Scientist: The target is an RCK N-terminal domain-containing protein from Paenibacillaceae, possibly just one domain of it: MNKHENVILVSAPNLRGEQFVRALLHRHIPFAAIVNNEQEYERLLGLGVETIIAVDTSDEGVWPAAPDIGIGRVYLFERSLNQICRYLLICRKWSNNPIYVITEQVRPKLMYRGLGANYVIYASGQDSNFLITDEMTDHESTGEDDTK

The starting design is a 93-residue minibinder: MIELRFTDPESAFETLDEIFWEASENHPLSPNFDEQVARAVRQFLEYSGFAARNGLSIVIAFDPRDLSRIELQLVRPDGSEPLLSARLRFERA

How does it sit?

Colleague: Two binder helices make the contacts. On the first, Glu10 hydrogen-bonds to the backbone of target Leu81 and Asn82, Phe13 nestles between target Leu81 and Met111, and Glu14 and Asp17 form salt bridges with target Lys109. The second runs past target Met111, Leu115, Leu89 and Arg86, with binder Arg53 reaching the target's Ser58 loop. Every structure and binding outcome here is computed, not measured.

Scientist: What happens with E14P and V37I?

Colleague: Predicted affinity falls, so the start remains the incumbent. On the first helix, Pro14 loses the salt bridge to target Lys109, as does binder Asp17. On the second, Ile37 shifts from target Met111 to Leu110. Lost charge pairing and a proline-strained helix are plausible causes, though the substitutions aren't separated.

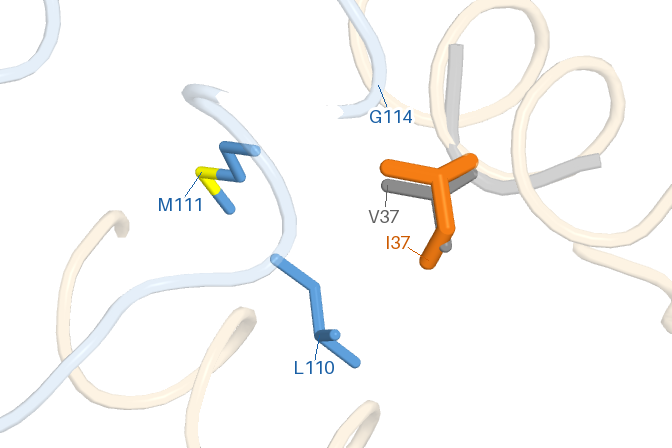
V37I near target Leu110, Met111 and Gly114, with the old side chain gray, the new one orange and target residues blue. Each close-up shows one of several predicted models, with close polar atoms joined by dashes; the text counts only contacts that most of the models share.

Scientist: And P9A, in the first helix?

Colleague: Computed binding goes up, and this mutant becomes the incumbent. Pro9 has no steady contact, and Ala9 only grazes target Asn82. Contacts explain little, but alanine may steady the helix beside binder Glu10.

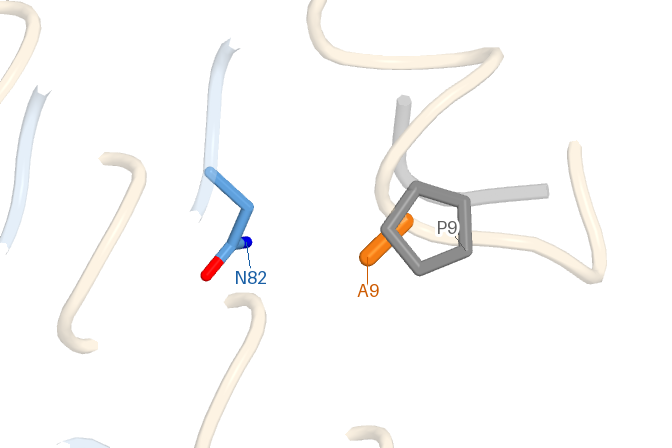
P9A beside target Asn82.

Scientist: What about R53K, in the second helix?

Colleague: It is expected to be a much weaker binder. Arg53 hydrogen-bonds to the backbone of target Ser58, whereas the lysine mutant cannot be placed with confidence. Both are positive, so arginine's reach and branched hydrogen-bonding group probably matter.

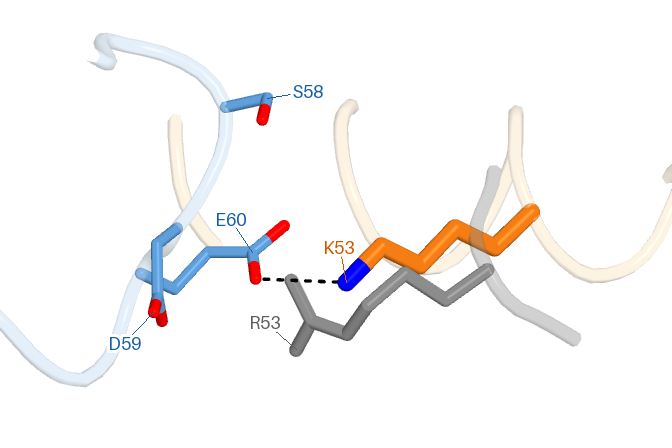
R53K with target Ser58, Asp59 and Glu60.

Scientist: How does F13L fare?

Colleague: Predicted affinity is about unchanged, and the incumbent stays. Leucine keeps the ring's contacts with target Leu81, Asn82 and Met111 but misses Cys85, while binder Leu16 now meets Met111. A smaller hydrophobic side chain apparently suffices.

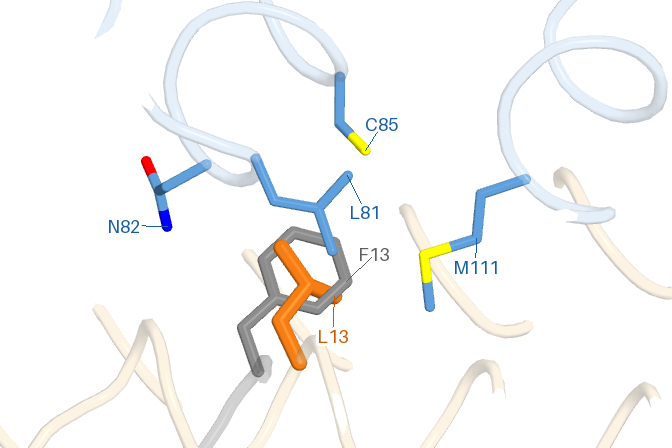
F13L among target Leu81, Asn82, Cys85 and Met111.

Scientist: A38L with R42K, both on the second helix?

Colleague: Computed binding goes down sharply. Ala38 rests against target Gly114, but leucine loses that fit and only brushes target Leu89 and Leu115. Lys42 retains arginine's contact with Leu89. Bulk at 38 is the likelier problem, though neither substitution appears alone.

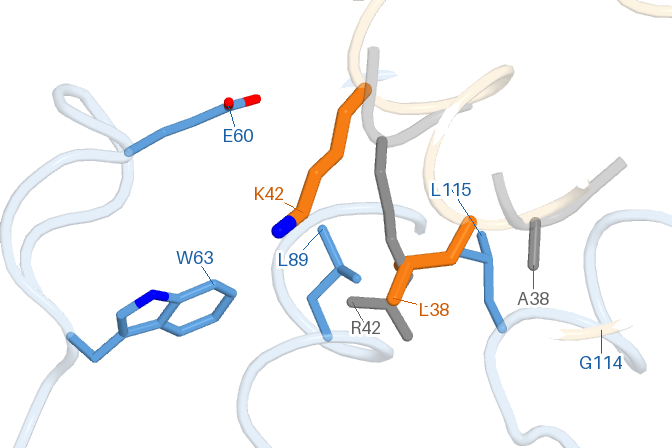
A38L and R42K with target Glu60, Trp63, Leu89, Gly114 and Leu115.

Scientist: What do F13P and D34N do?

Colleague: They are predicted to destabilize the complex greatly, and no reliable pose emerges. Proline removes the Phe13 ring and a helical backbone hydrogen bond. Neutral Asn34 cannot keep the salt bridge that Asp34, on the second helix, makes with target Arg113 in the incumbent. Either could hurt.

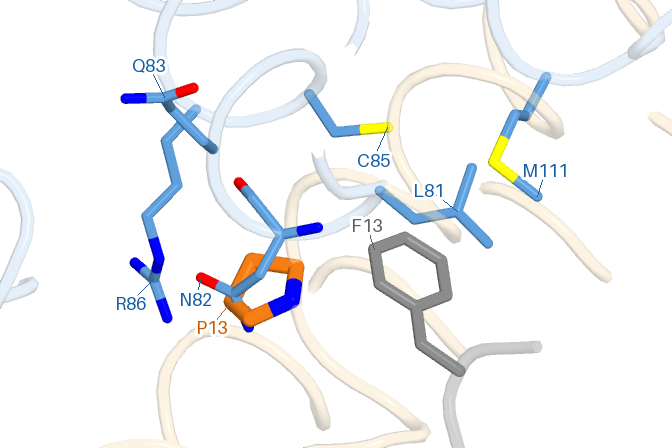
F13P laid onto the earlier design's pose, with target Leu81, Asn82, Gln83, Cys85, Arg86 and Met111.

Scientist: And F20W with V41F?

Colleague: Predicted affinity falls steeply. On the first helix, Trp20 keeps target Met111 and adds Arg107 and Pro108. On the second, Val41 touches target Cys85, Met111 and Leu115, but Phe41 keeps only Met111. Binder Phe13 and Val37 also lose that methionine, suggesting the larger rings disturb the packing around it.

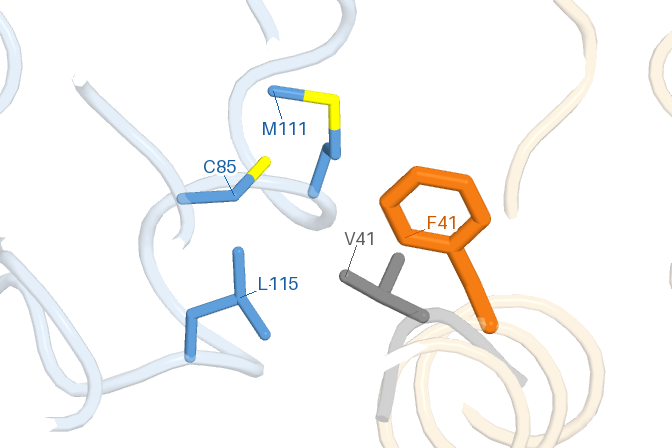
V41F with target Cys85, Met111 and Leu115.

Scientist: What about V41T and G49A?

Colleague: The pair is expected to enhance affinity, and both substitutions join P9A in the incumbent. Threonine, shaped like valine, keeps target Met111 and Leu115 but lets go of Cys85. Further along that helix, Gly49 skims target Arg86, and Ala49 also skims Ser58 and Asp59. New hydrogen bonds link binder Glu10 to target Asn82 and binder Ser48 to target Arg86. Alanine may firm up the helix, but the credit can't be divided.

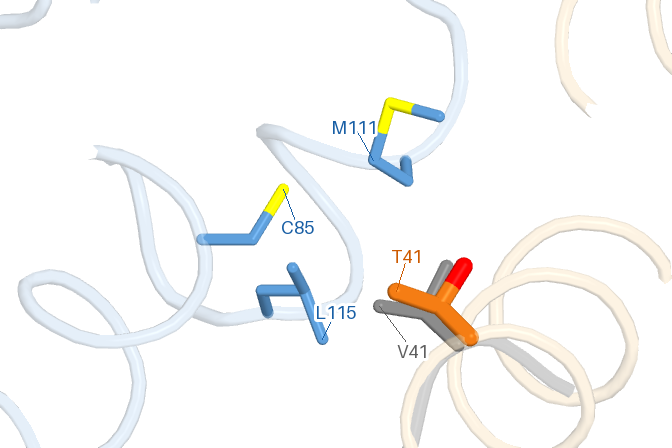
V41T with target Cys85, Met111 and Leu115.

Scientist: E10D with E18P, on the first helix?

Colleague: That mutant is expected to be a far weaker binder, and its placement is uncertain. The shorter Asp10 may not reach glutamate's hydrogen-bond partners, target Leu81 and Asn82. Proline removes the salt bridge from Glu18 to target Arg107 and probably distorts the helix.

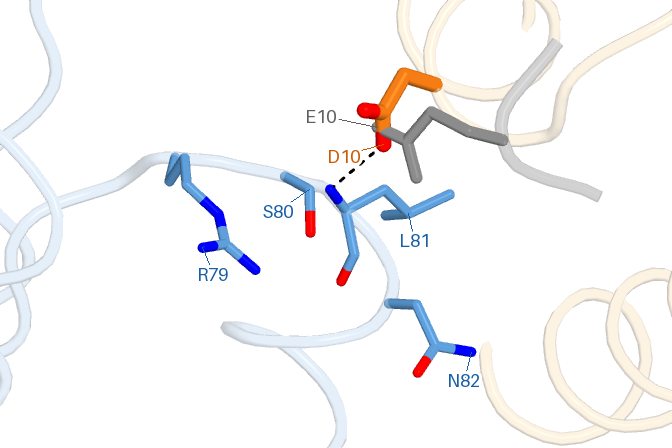
E10D with target Arg79, Ser80, Leu81 and Asn82.

Scientist: How about F13Y and E46P?

Colleague: Computed binding goes down a long way, with no dependable pose. Tyrosine adds a hydroxyl to a ring lodged among target Leu81, Asn82, Cys85 and Met111. Glu46 has no steady contact in the incumbent, but proline could kink the second helix. The pairing hides which matters more.

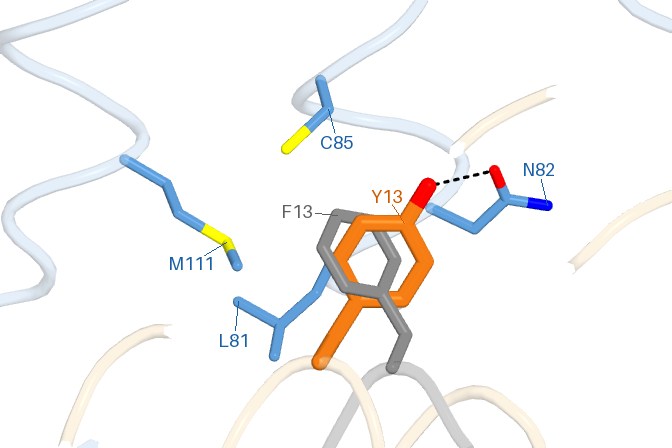
F13Y with target Leu81, Asn82, Cys85 and Met111.

Scientist: And E18Y alone?

Colleague: It is expected to reduce affinity greatly. The salt bridge to target Arg107 disappears, tyrosine finds no lasting partner, and binder Trp21 loses target Leu110. Negative charge seems valuable beside this basic loop.

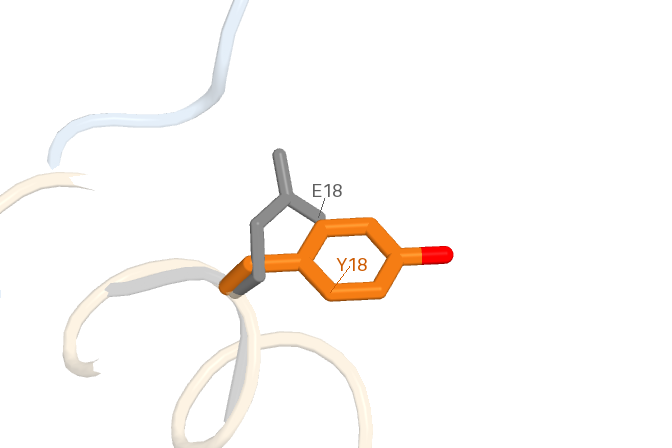
E18Y, with the old binder laid onto the new pose and no target residue close enough to draw.

Scientist: What follows from L45Y and R53Q?

Colleague: Predicted affinity falls heavily, and the binder has no convincing placement. In the incumbent's second helix, Leu45 lies against target Cys85 and Arg86, and Arg53 pairs with target Asp59. Tyrosine may be too bulky, and uncharged glutamine cannot form that salt bridge.

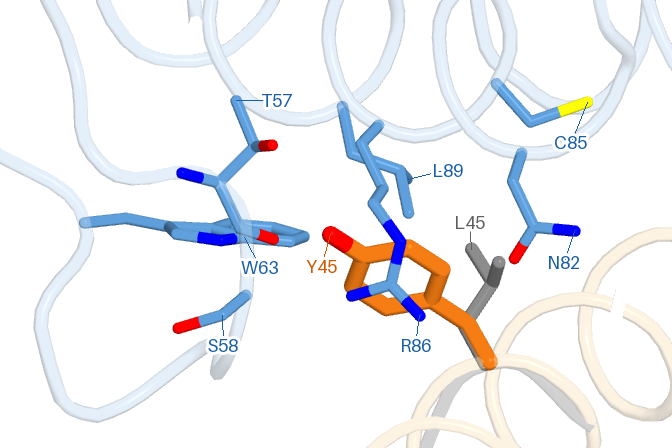
L45Y laid onto the earlier design's pose, with target Thr57, Ser58, Trp63, Asn82, Cys85, Arg86 and Leu89.

Scientist: F33L with A49Q?

Colleague: These are predicted to destabilize the complex. Early in the second helix, Leu33 loses phenylalanine's faint touch on target Leu110. Gln49 presses against target Ser58, where alanine only skims, and binder Arg53 loses target Asp59. The longer side chain may interfere with that pairing.

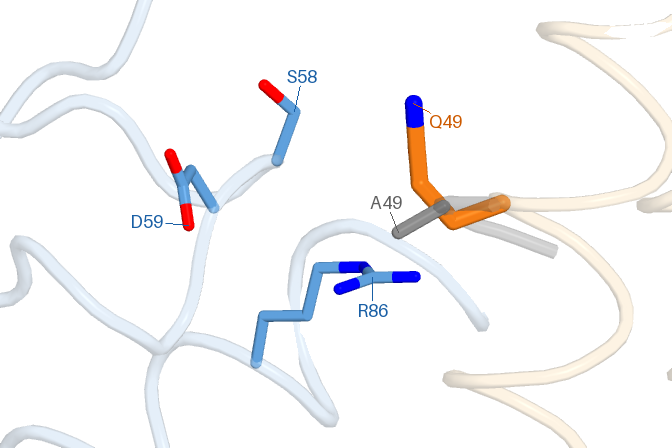
A49Q with target Ser58, Asp59 and Arg86.

Scientist: What about E14R and R42T?

Colleague: Computed binding goes down substantially. Arg14 still touches target Leu81, but replaces attraction to target Lys109 with likely repulsion. The short Thr42 scarcely reaches target Leu89, which arginine packs against. The links from binder Glu10 to target Asn82's side chain and binder Arg53 to target Asp59 also go.

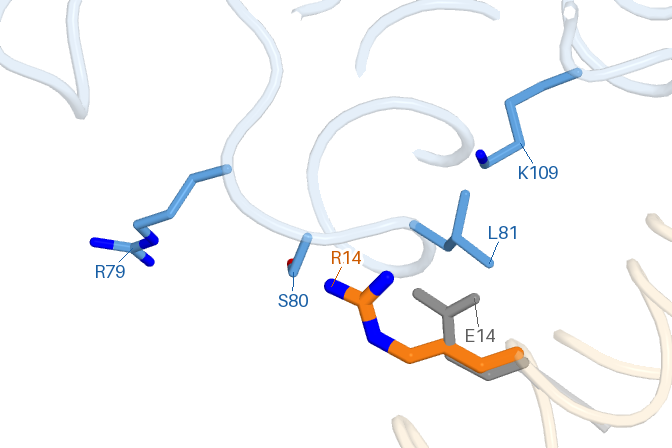
E14R with target Arg79, Ser80, Leu81 and Lys109.

Scientist: And F33W with T41I?

Colleague: The result is expected to be a much weaker binder, without a trustworthy pose. Both enlarge side chains: Phe33 hardly meets target Leu110, while Thr41 sits against target Met111 and Leu115. Crowding at 41 would fit the earlier phenylalanine mutant, but both cases involve a second substitution.

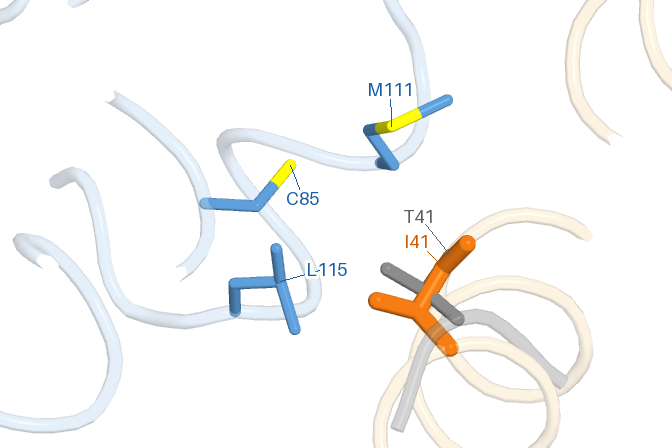
T41I with target Cys85, Met111 and Leu115.

Scientist: What does E46L do?

Colleague: Predicted affinity falls markedly. Neither glutamate nor leucine holds a steady target contact, and binder Phe33 even gains packing on target Leu110. The contacts don't explain this one.

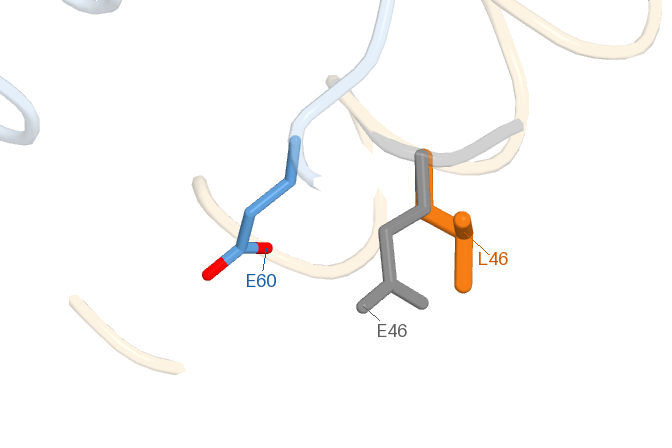
E46L near target Glu60.

Scientist: And F13L with L45F?

Colleague: Together they are expected to reduce affinity sharply. Leu13 again misses target Cys85. Phe45 gains target Leu89 but loses the backbone hydrogen bond to target Arg86, and binder Glu10 lets go of target Ser80 and Leu81. F13L alone makes little difference in an earlier incumbent, so suspicion falls on Phe45.

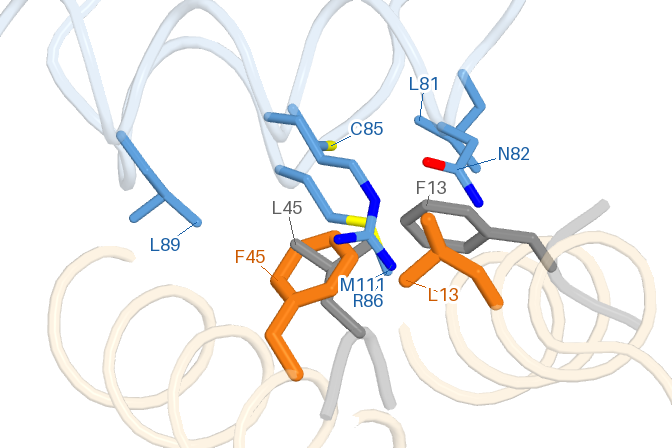
F13L and L45F with target Leu81, Asn82, Cys85, Arg86, Leu89 and Met111.

Scientist: Which design is best overall?

Colleague: The one carrying P9A, V41T and G49A. Its modelled interface is confident, and it is expected to be a far stronger binder than the start.

Its sequence is: MIELRFTDAESAFETLDEIFWEASENHPLSPNFDEQVARATRQFLEYSAFAARNGLSIVIAFDPRDLSRIELQLVRPDGSEPLLSARLRFERA

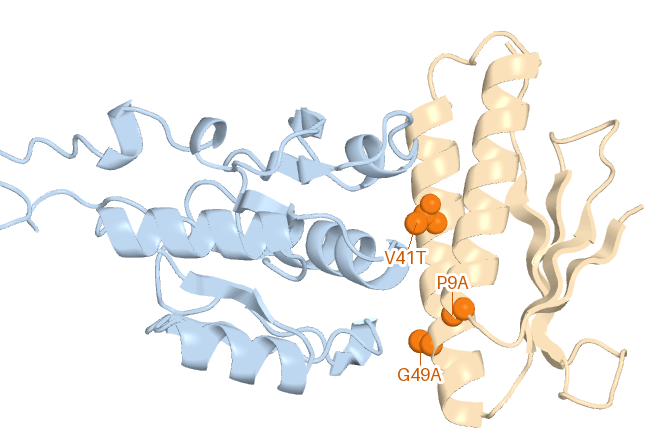
The final complex, with the target pale blue, the binder pale orange and side chains that differ from the start as orange spheres.

Scientist: So what does this target want from a binder?

Colleague: The predictions favor a hydrophobic core around target Leu81, Cys85, Met111 and Leu115, supplied by binder Phe13 or Leu13, Phe20, Val37 and Leu45, with a compact residue such as threonine at 41. Around it, they favor binder Glu10 hydrogen-bonding to target Leu81 and Asn82, acids at 14, 17 and 18 facing target Arg107 and Lys109, and arginine at 53 for target Asp59. Binder Arg42 covers target Leu89, and Ser48 bonds to target Arg86. Alanine suits binder positions 9, 38 and 49, and Glu46 is worth keeping despite its lack of steady contacts.

They disfavor losing those charges, putting proline within the helices, and adding bulk at 38, 41, 45 or 49, although the proline and bulk warnings rest on paired substitutions.